Designing a helical minibinder against a Bacillaceae DUF3006 protein

The chemical problem at this site is to cover a small amount of hydrophobic surface while accommodating the charges around it. The target, a DUF3006 domain-containing protein from Bacillaceae, offers a helix with isoleucine and valine among basic side chains, next to strands bearing acidic and polar groups. The binder is a 92-residue helical miniprotein. All structures and binding effects described here are computed, and only experiments could confirm them.

Target sequence: MKGVLDRIEDGKYAVIIAEEVNKQFVILKDRLPNESQVSDWFDLQVEGDKIIDIQFDQLTTREKEAQIKNTRQRVQRKKTGSKFKRKK

Starting binder: MITEEDFEEMRRVVDELEERYRGDPRKMRKIRRLRRVVPEGNLFIILSSPDPEGTARRILRRALYLFFEVTPGDIEEYEEAFEMFAKYAYGQ

Modelled complex:
């Protein structure tokens, strides 16, 4: 299932949110792959209430970042177009 | 560098989201998380940190992903707020 790194608490606990099941998991930050950042997405293997495996989901992370980037470009182009197309 | 005025704007946006989505429990959970990201105390923590820009980026990436999950269908009404979050989350 998919989870997102929501935050780091006390400098050592990673809070992973799995919205599909409306659950929050708290794990040691050291269980995350190197260079993990807040807003990164992960594939989770969950048994009971425990994450038994967590792997960086590069495709989902890139897709979410691309959605944000595309929206950002649309907003910037829309402002520029509106500014130049709106006359007097 | 992020300012107190930026955080005041972020708080105003969160207040508007809460008003708009008050009847939606799933969005309200995300809005409450977002509100915890943008108090004045977090600005003070950012400016006091050894790496204020990196600290701000981490905090505002959390704000941005929560914001985008609340408003993906209404983003045109929040374009300025979206851009503000994205600017600090991605350093541009």
């Amino acid at each position: 299932m998919k989870g997102v790194l929501d935050r780091i608490e006390d400098g050592k606990y990673a809070v992973i949110i799995a919205e599909e099941v409306n659950k929050q998991f708290v794990i040691l930050k050291d269980r995350l792959p190197n260079e993990s950042q807040v807003s990164d997405w992960f594939d989770l293997q969950v048994e009971g209430d425990k994450i038994i495996d967590i792997q960086f989901d590069q495709l989902t992370t890139r897709e979410k970042e691309a959605q944000i980037k595309n929206t950002r470009q649309r907003v910037q182009r829309k402002k520029t177009g509106s500014k130049f197309k709106r006359k007097k | 560098m992020i300012t107190e005025e930026d955080f005041e704007e972020m708080r105003r946006v969160v207040d508007e989201l809460e008003e708009r989505y008050r009847g939606d429990p799933r969005k309200m959970r995300k809005i409450r998380r977002l509100r915890r990201v943008v108090p004045e105390g977090n600005l003070f923590i950012i400016l006091s940190s050894p790496d204020p820009e990196g600290t701000a980026r981490r905090i505002l990436r959390r704000a941005l992903y929560l914001f985008f999950e609340v408003t993906p269908g209404d983003i045109e009404e929040y374009e300025e707020a979206f851009e503000m979050f994205a600017k600090y989350a991605y350093g541009q």

Each mutant is built on the best design so far, the incumbent, and compared with it. Its edits carry forward only if it becomes the new incumbent.

The first mutant is Phe82Tyr, and predicted affinity falls sharply. In the starting design, this phenylalanine on binder helix 5 lies against target Ile68, Thr71 and Arg72. The mutant cannot be placed reliably on the target, so its contacts are unknown, but a hydroxyl may be hard to accommodate on this largely nonpolar patch.

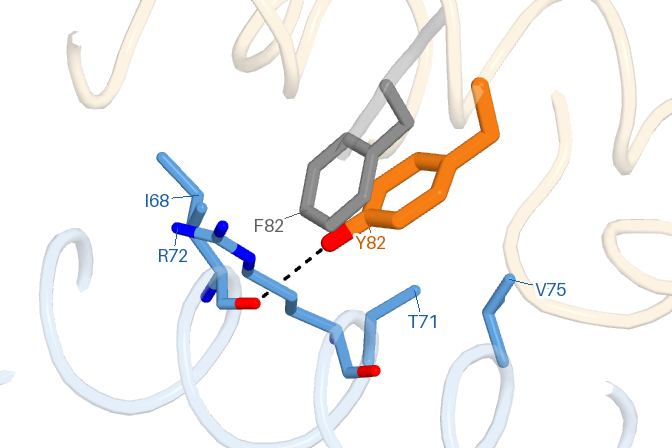
Phe82Tyr beside target Ile68, Thr71, Arg72 and Val75, with the old side chain gray, the new one orange and target residues blue. In every panel, a dashed line is a polar contact in that particular model; the description keeps to bonds found in a majority of the models.

Arg29Ser, on binder helix 2, comes out behind in the prediction. The arginine hydrogen-bonds to target Asn22, a reach that serine probably cannot match. With no dependable model of the mutant complex, that remains an inference.

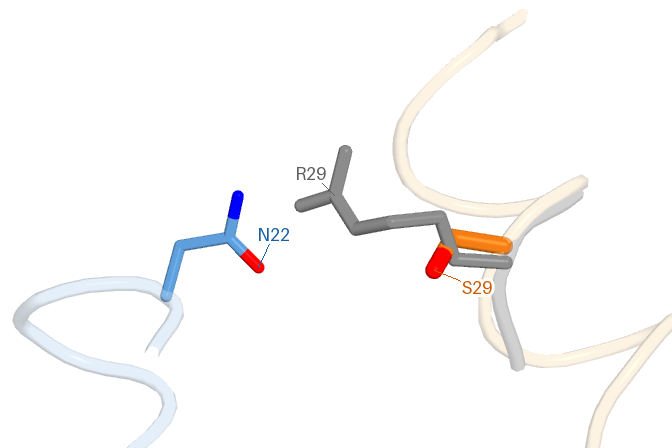
Arg29Ser near target Asn22, with the mutant laid onto the earlier design's pose.

With Phe82Leu, the modelled interaction gets much weaker. The binding pose is again uncertain. Leucine is hydrophobic but lacks the broad, flat ring, which suggests that covering target Ile68, Thr71 and Arg72 takes the right shape as well as nonpolar character.

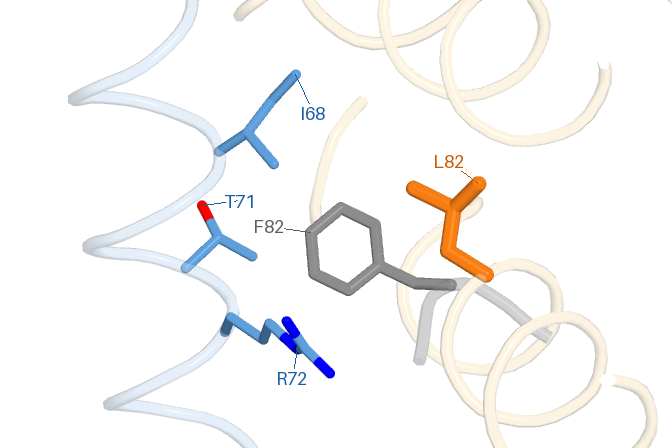
Phe82Leu near target Ile68, Thr71 and Arg72, with the mutant laid onto the earlier design's pose.

The pair Glu69Trp and Gln92Trp underperforms in silico. Binder Glu69 sits near the like-charged target Glu19, while the terminal Gln92 makes a backbone hydrogen bond to target Arg72. Removing a possible repulsion does not offset whatever the bulky indoles cost. No trustworthy pose emerges, and neither edit can be singled out.

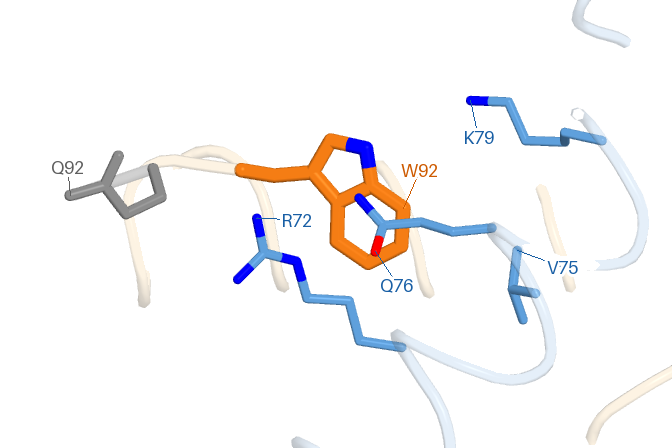
Gln92Trp near target Arg72, Val75, Gln76 and Lys79.

Pro39Ser raises predicted affinity and becomes the incumbent. Neither residue at this binder loop position keeps steady contact with the target, although binder Arg62 now also touches target Val4. Freeing the backbone from proline's ring might let the helices settle differently, but any such effect is indirect.

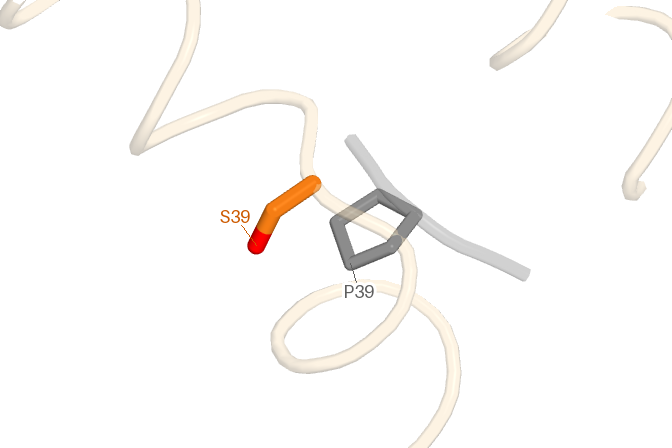
Pro39Ser, with no target residue close enough to be drawn.

Thr55Glu, on binder helix 4, is superior by the score and is carried forward with Ser39. The position has no lasting target contact before or after, so the contacts do not explain the gain. Glutamate generally suits a helix better than beta-branched threonine, which may help the binder's own fold.

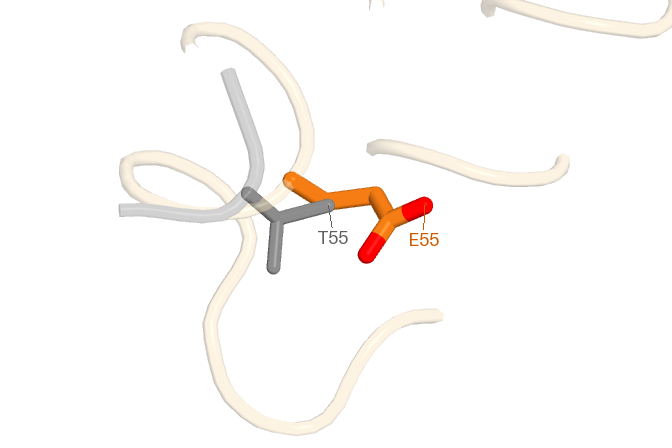
Thr55Glu, with no target residue close enough to be drawn.

Glu76Arg leaves predicted affinity about level, and the incumbent stays. In the incumbent, this helix 5 glutamate only grazes target Arg74 and Lys78. The arginine has no steady partner, and elsewhere binder Tyr65 gains contact with target Glu65. Tolerance of a charge reversal suggests that the position contributes little.

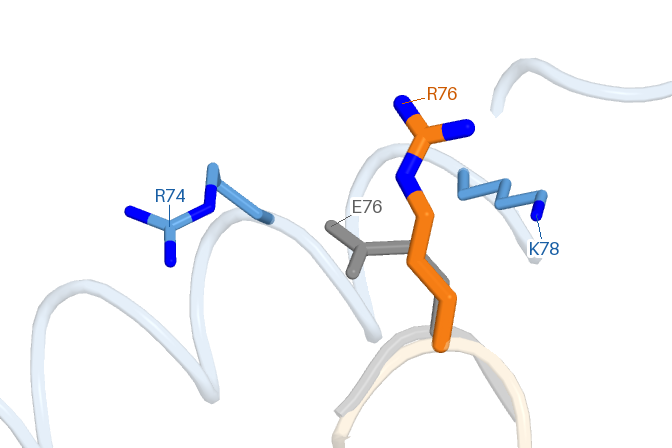
Glu76Arg near target Arg74 and Lys78.

With Gly91Phe, the modelled interaction gets weaker. Neither glycine nor phenylalanine holds a target contact here. Binder Tyr90 picks up target Ile68, but binder Gln92 loses its backbone hydrogen bond to target Arg72. The tail may need glycine's flexibility to present its backbone to that arginine.

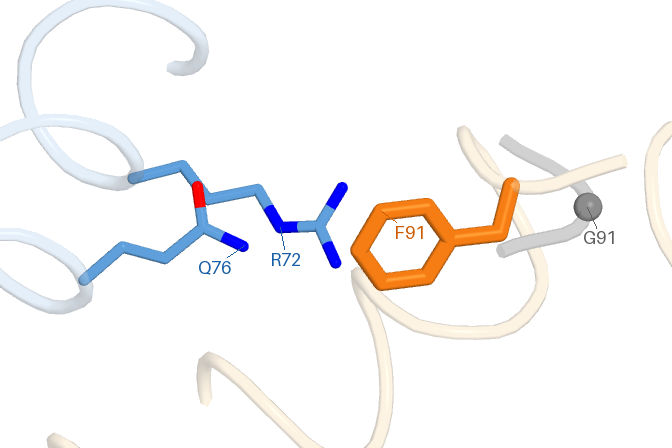
Gly91Phe near target Arg72 and Gln76.

Arg26Met with Ile75Val performs about the same in silico and is not kept. Binder residue 26 merely brushes target Glu19 as either arginine or methionine. Binder Ile75 skims target Thr71 and Arg74, whereas valine settles against Thr71. Both positions look peripheral, though opposing effects could be cancelling.

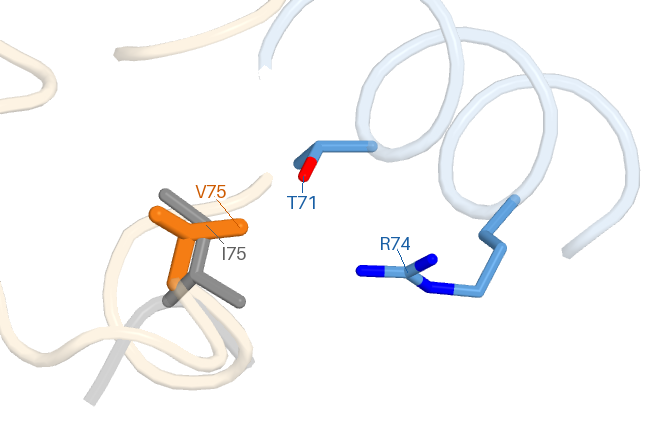
Ile75Val near target Thr71 and Arg74.

Glu79Leu with Phe82Tyr comes out far behind in the prediction. Leucine keeps the glutamate's contact with target Val75 but gives up its salt bridge to target Lys78. The tyrosine lies on target Thr71 and Val75, away from Ile68 and Arg72, and binder Glu83 loses its salt bridge to that arginine. Since Phe82Tyr alone is already very costly in an earlier background, the leucine's share is unknown.

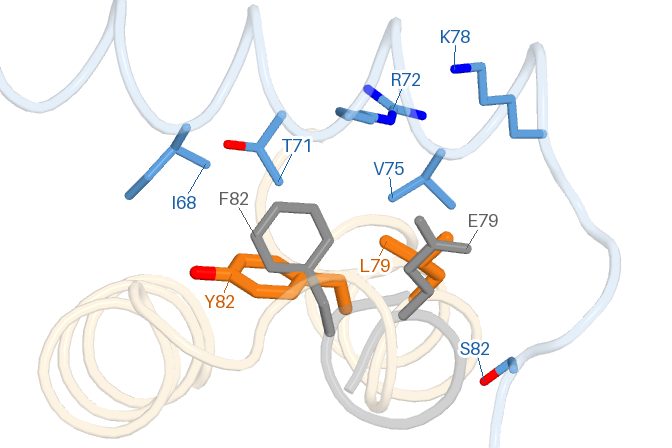
Phe82Tyr and Glu79Leu near target Ile68, Thr71, Arg72, Val75, Lys78 and Ser82.

Pro25Glu with Tyr90Glu outperforms the incumbent in silico, and both edits join Ser39 and Glu55. Binder position 25 stays clear of the target. Binder Tyr90 rests on target Lys69 and Arg72, whereas the glutamate only brushes Ile68 and Arg72. Binder Arg61 gains contact with target Val38 and a salt bridge to target Glu65, and the backbone hydrogen bond to target Arg72 passes from binder Gln92 to Gly91. An acid near a basic surface could help, as could removing a proline from helix 2, but their contributions cannot be separated.

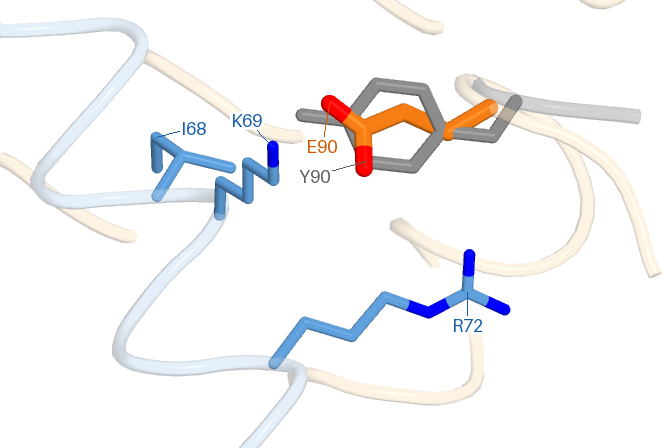
Tyr90Glu near target Ile68, Lys69 and Arg72.

Predicted affinity falls with Arg62Lys. On binder helix 4, the arginine touches target Val4, Asp6 and Val38, forms a salt bridge with Asp6 and hydrogen-bonds to target Ser39. Lysine retains the salt bridge and adds a bond to the Asp6 backbone, but loses Val4 and Ser39. Charge alone appears insufficient, probably because the broad guanidinium group can engage more neighbours at once.

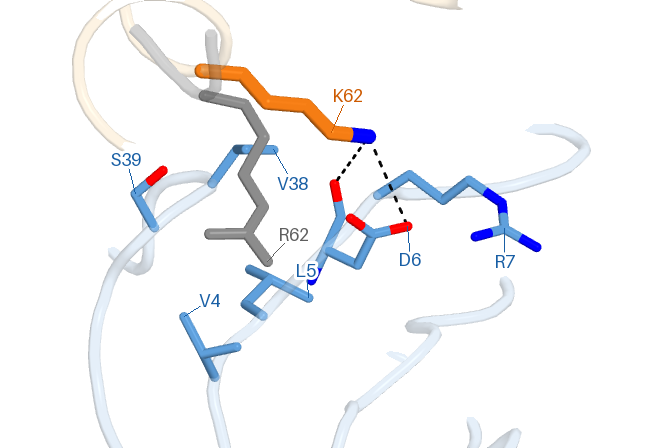
Arg62Lys among target Val4, Leu5, Asp6, Arg7, Val38 and Ser39.

Tyr65Asn is inferior by the score. The binder's tyrosine spans target Ser39, Lys64 and Ile68, linking strand to helix, while asparagine reaches only Ser39. Binder Arg61 also comes away from target Gln37 and Val38. The large ring probably fills this junction and supports the contacts beside it.

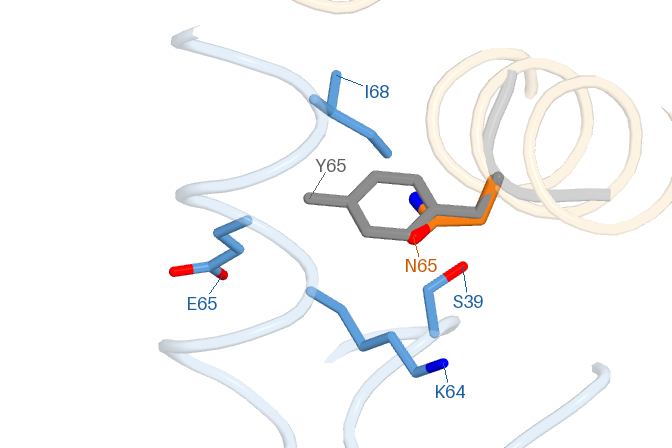
Tyr65Asn near target Ser39, Lys64, Glu65 and Ile68.

For Glu76Tyr, the modelled interaction is essentially unchanged, and the edit is not kept. The ring lies along target Lys78, which the glutamate scarcely reaches. Acidic, basic and aromatic residues all fare similarly at this binder position, so an added contact at the rim need not bring a gain.

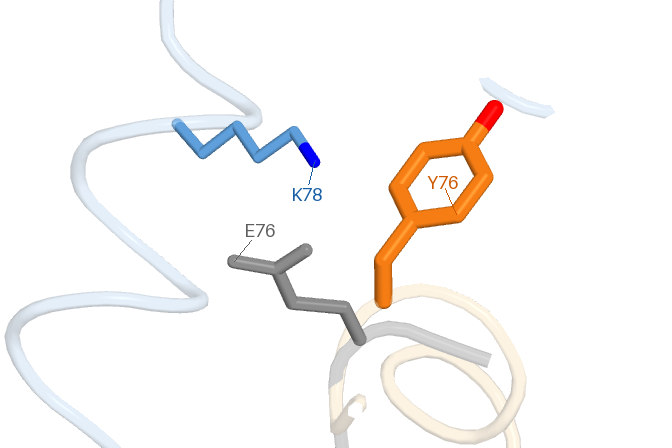
Glu76Tyr near target Lys78.

Phe82Tyr, now made alone on the current incumbent, is far inferior by the score. The tyrosine keeps target Arg72 but loses Ile68 and Thr71. Binder Arg61, Arg62 and Glu79 also shed contacts, and a new salt bridge from binder Glu83 to target Lys79 does not compensate. The hydroxyl seems to dislodge the ring and disturb the wider interface.

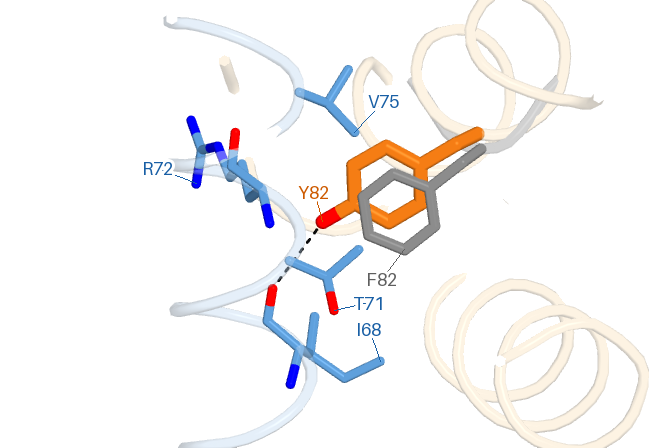
Phe82Tyr near target Ile68, Thr71, Arg72 and Val75.

Arg61Asn makes the modelled interaction much weaker. This helix 4 arginine lies against target Gln37 and Val38, hydrogen-bonds to the Val38 backbone and forms salt bridges with target Asp40 and Glu65. Short, neutral asparagine only skims target Val38 and Ser39. Binder Glu83 and Gly91 also lose their bonds to target Arg72, suggesting that Arg61 helps set the whole pose.

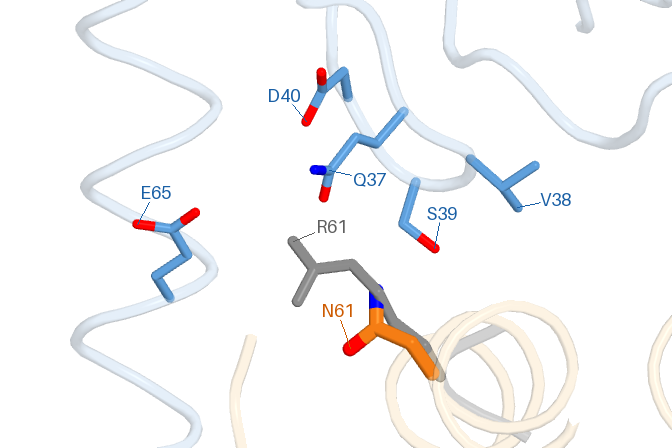
Arg61Asn near target Gln37, Val38, Ser39, Asp40 and Glu65.

Predicted affinity drops steeply with Arg29His. In the incumbent, binder Arg29 forms a salt bridge with target Glu19 and touches target Asn22, whereas histidine holds neither. Binder Lys30 takes up a bridge to Glu19, but binder Glu69 now sits near that same acid. Taken with the serine result, this points to a need for a long, positively charged side chain.

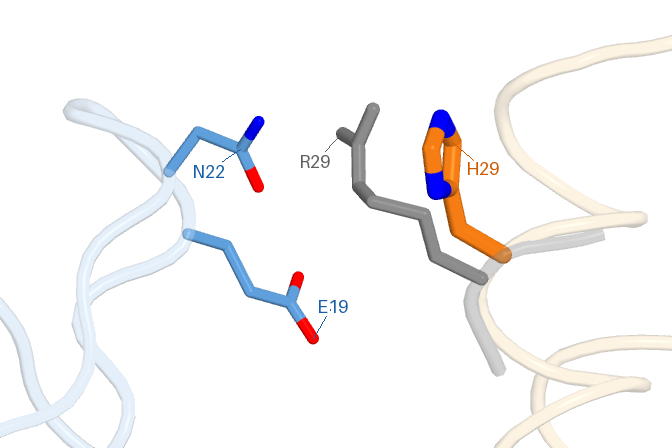
Arg29His near target Glu19 and Asn22.

Phe68Thr underperforms by a wide margin in silico. The helix 4 phenylalanine covers target Gln67, Ile68 and Thr71. Threonine keeps Gln67 and Ile68 but misses Thr71, and binder Arg61 loses contact with target Val38. A small, polar side chain probably leaves this part of the target helix poorly covered.

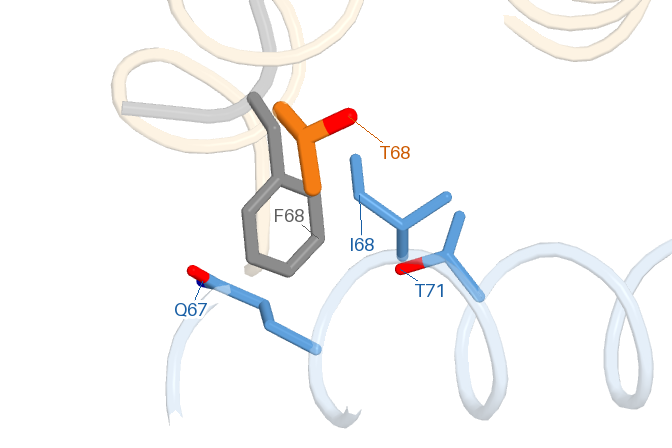
Phe68Thr near target Gln67, Ile68 and Thr71.

The best design overall carries Pro25Glu, Pro39Ser, Thr55Glu and Tyr90Glu. It comes out far ahead of the start in the prediction, with a confidently modelled interface.

Final binder: MITEEDFEEMRRVVDELEERYRGDERKMRKIRRLRRVVSEGNLFIILSSPDPEGEARRILRRALYLFFEVTPGDIEEYEEAFEMFAKYAEGQ

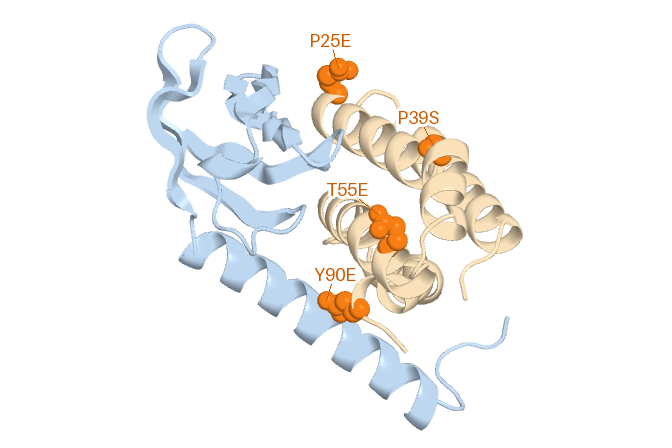
The final complex, with the target pale blue, the binder pale orange and side chains that differ from the start shown as orange spheres.

The predictions favor a binder that covers the target helix around Ile68 and Thr71 with phenylalanines at positions 68 and 82, with Tyr65 linking that patch to target Ser39. They also favor arginine at binder position 61 for target Asp40, Glu65 and the Val38 backbone, at 62 for target Asp6 and its neighbours, and at 29 for target Glu19 and Asn22. Binder Glu79 and Glu83 complement target Lys78 and Arg72, although neither is tested alone.

The changes to avoid are tyrosine or leucine at binder position 82, small polar residues in place of the rings at 65 and 68, shorter replacements for those arginines, and a bulky ring at Gly91. Position 76 is tolerant. The predicted gains come from edits that end up making little or no target contact, which argues for preserving the aromatic and arginine contacts while refining the scaffold around them.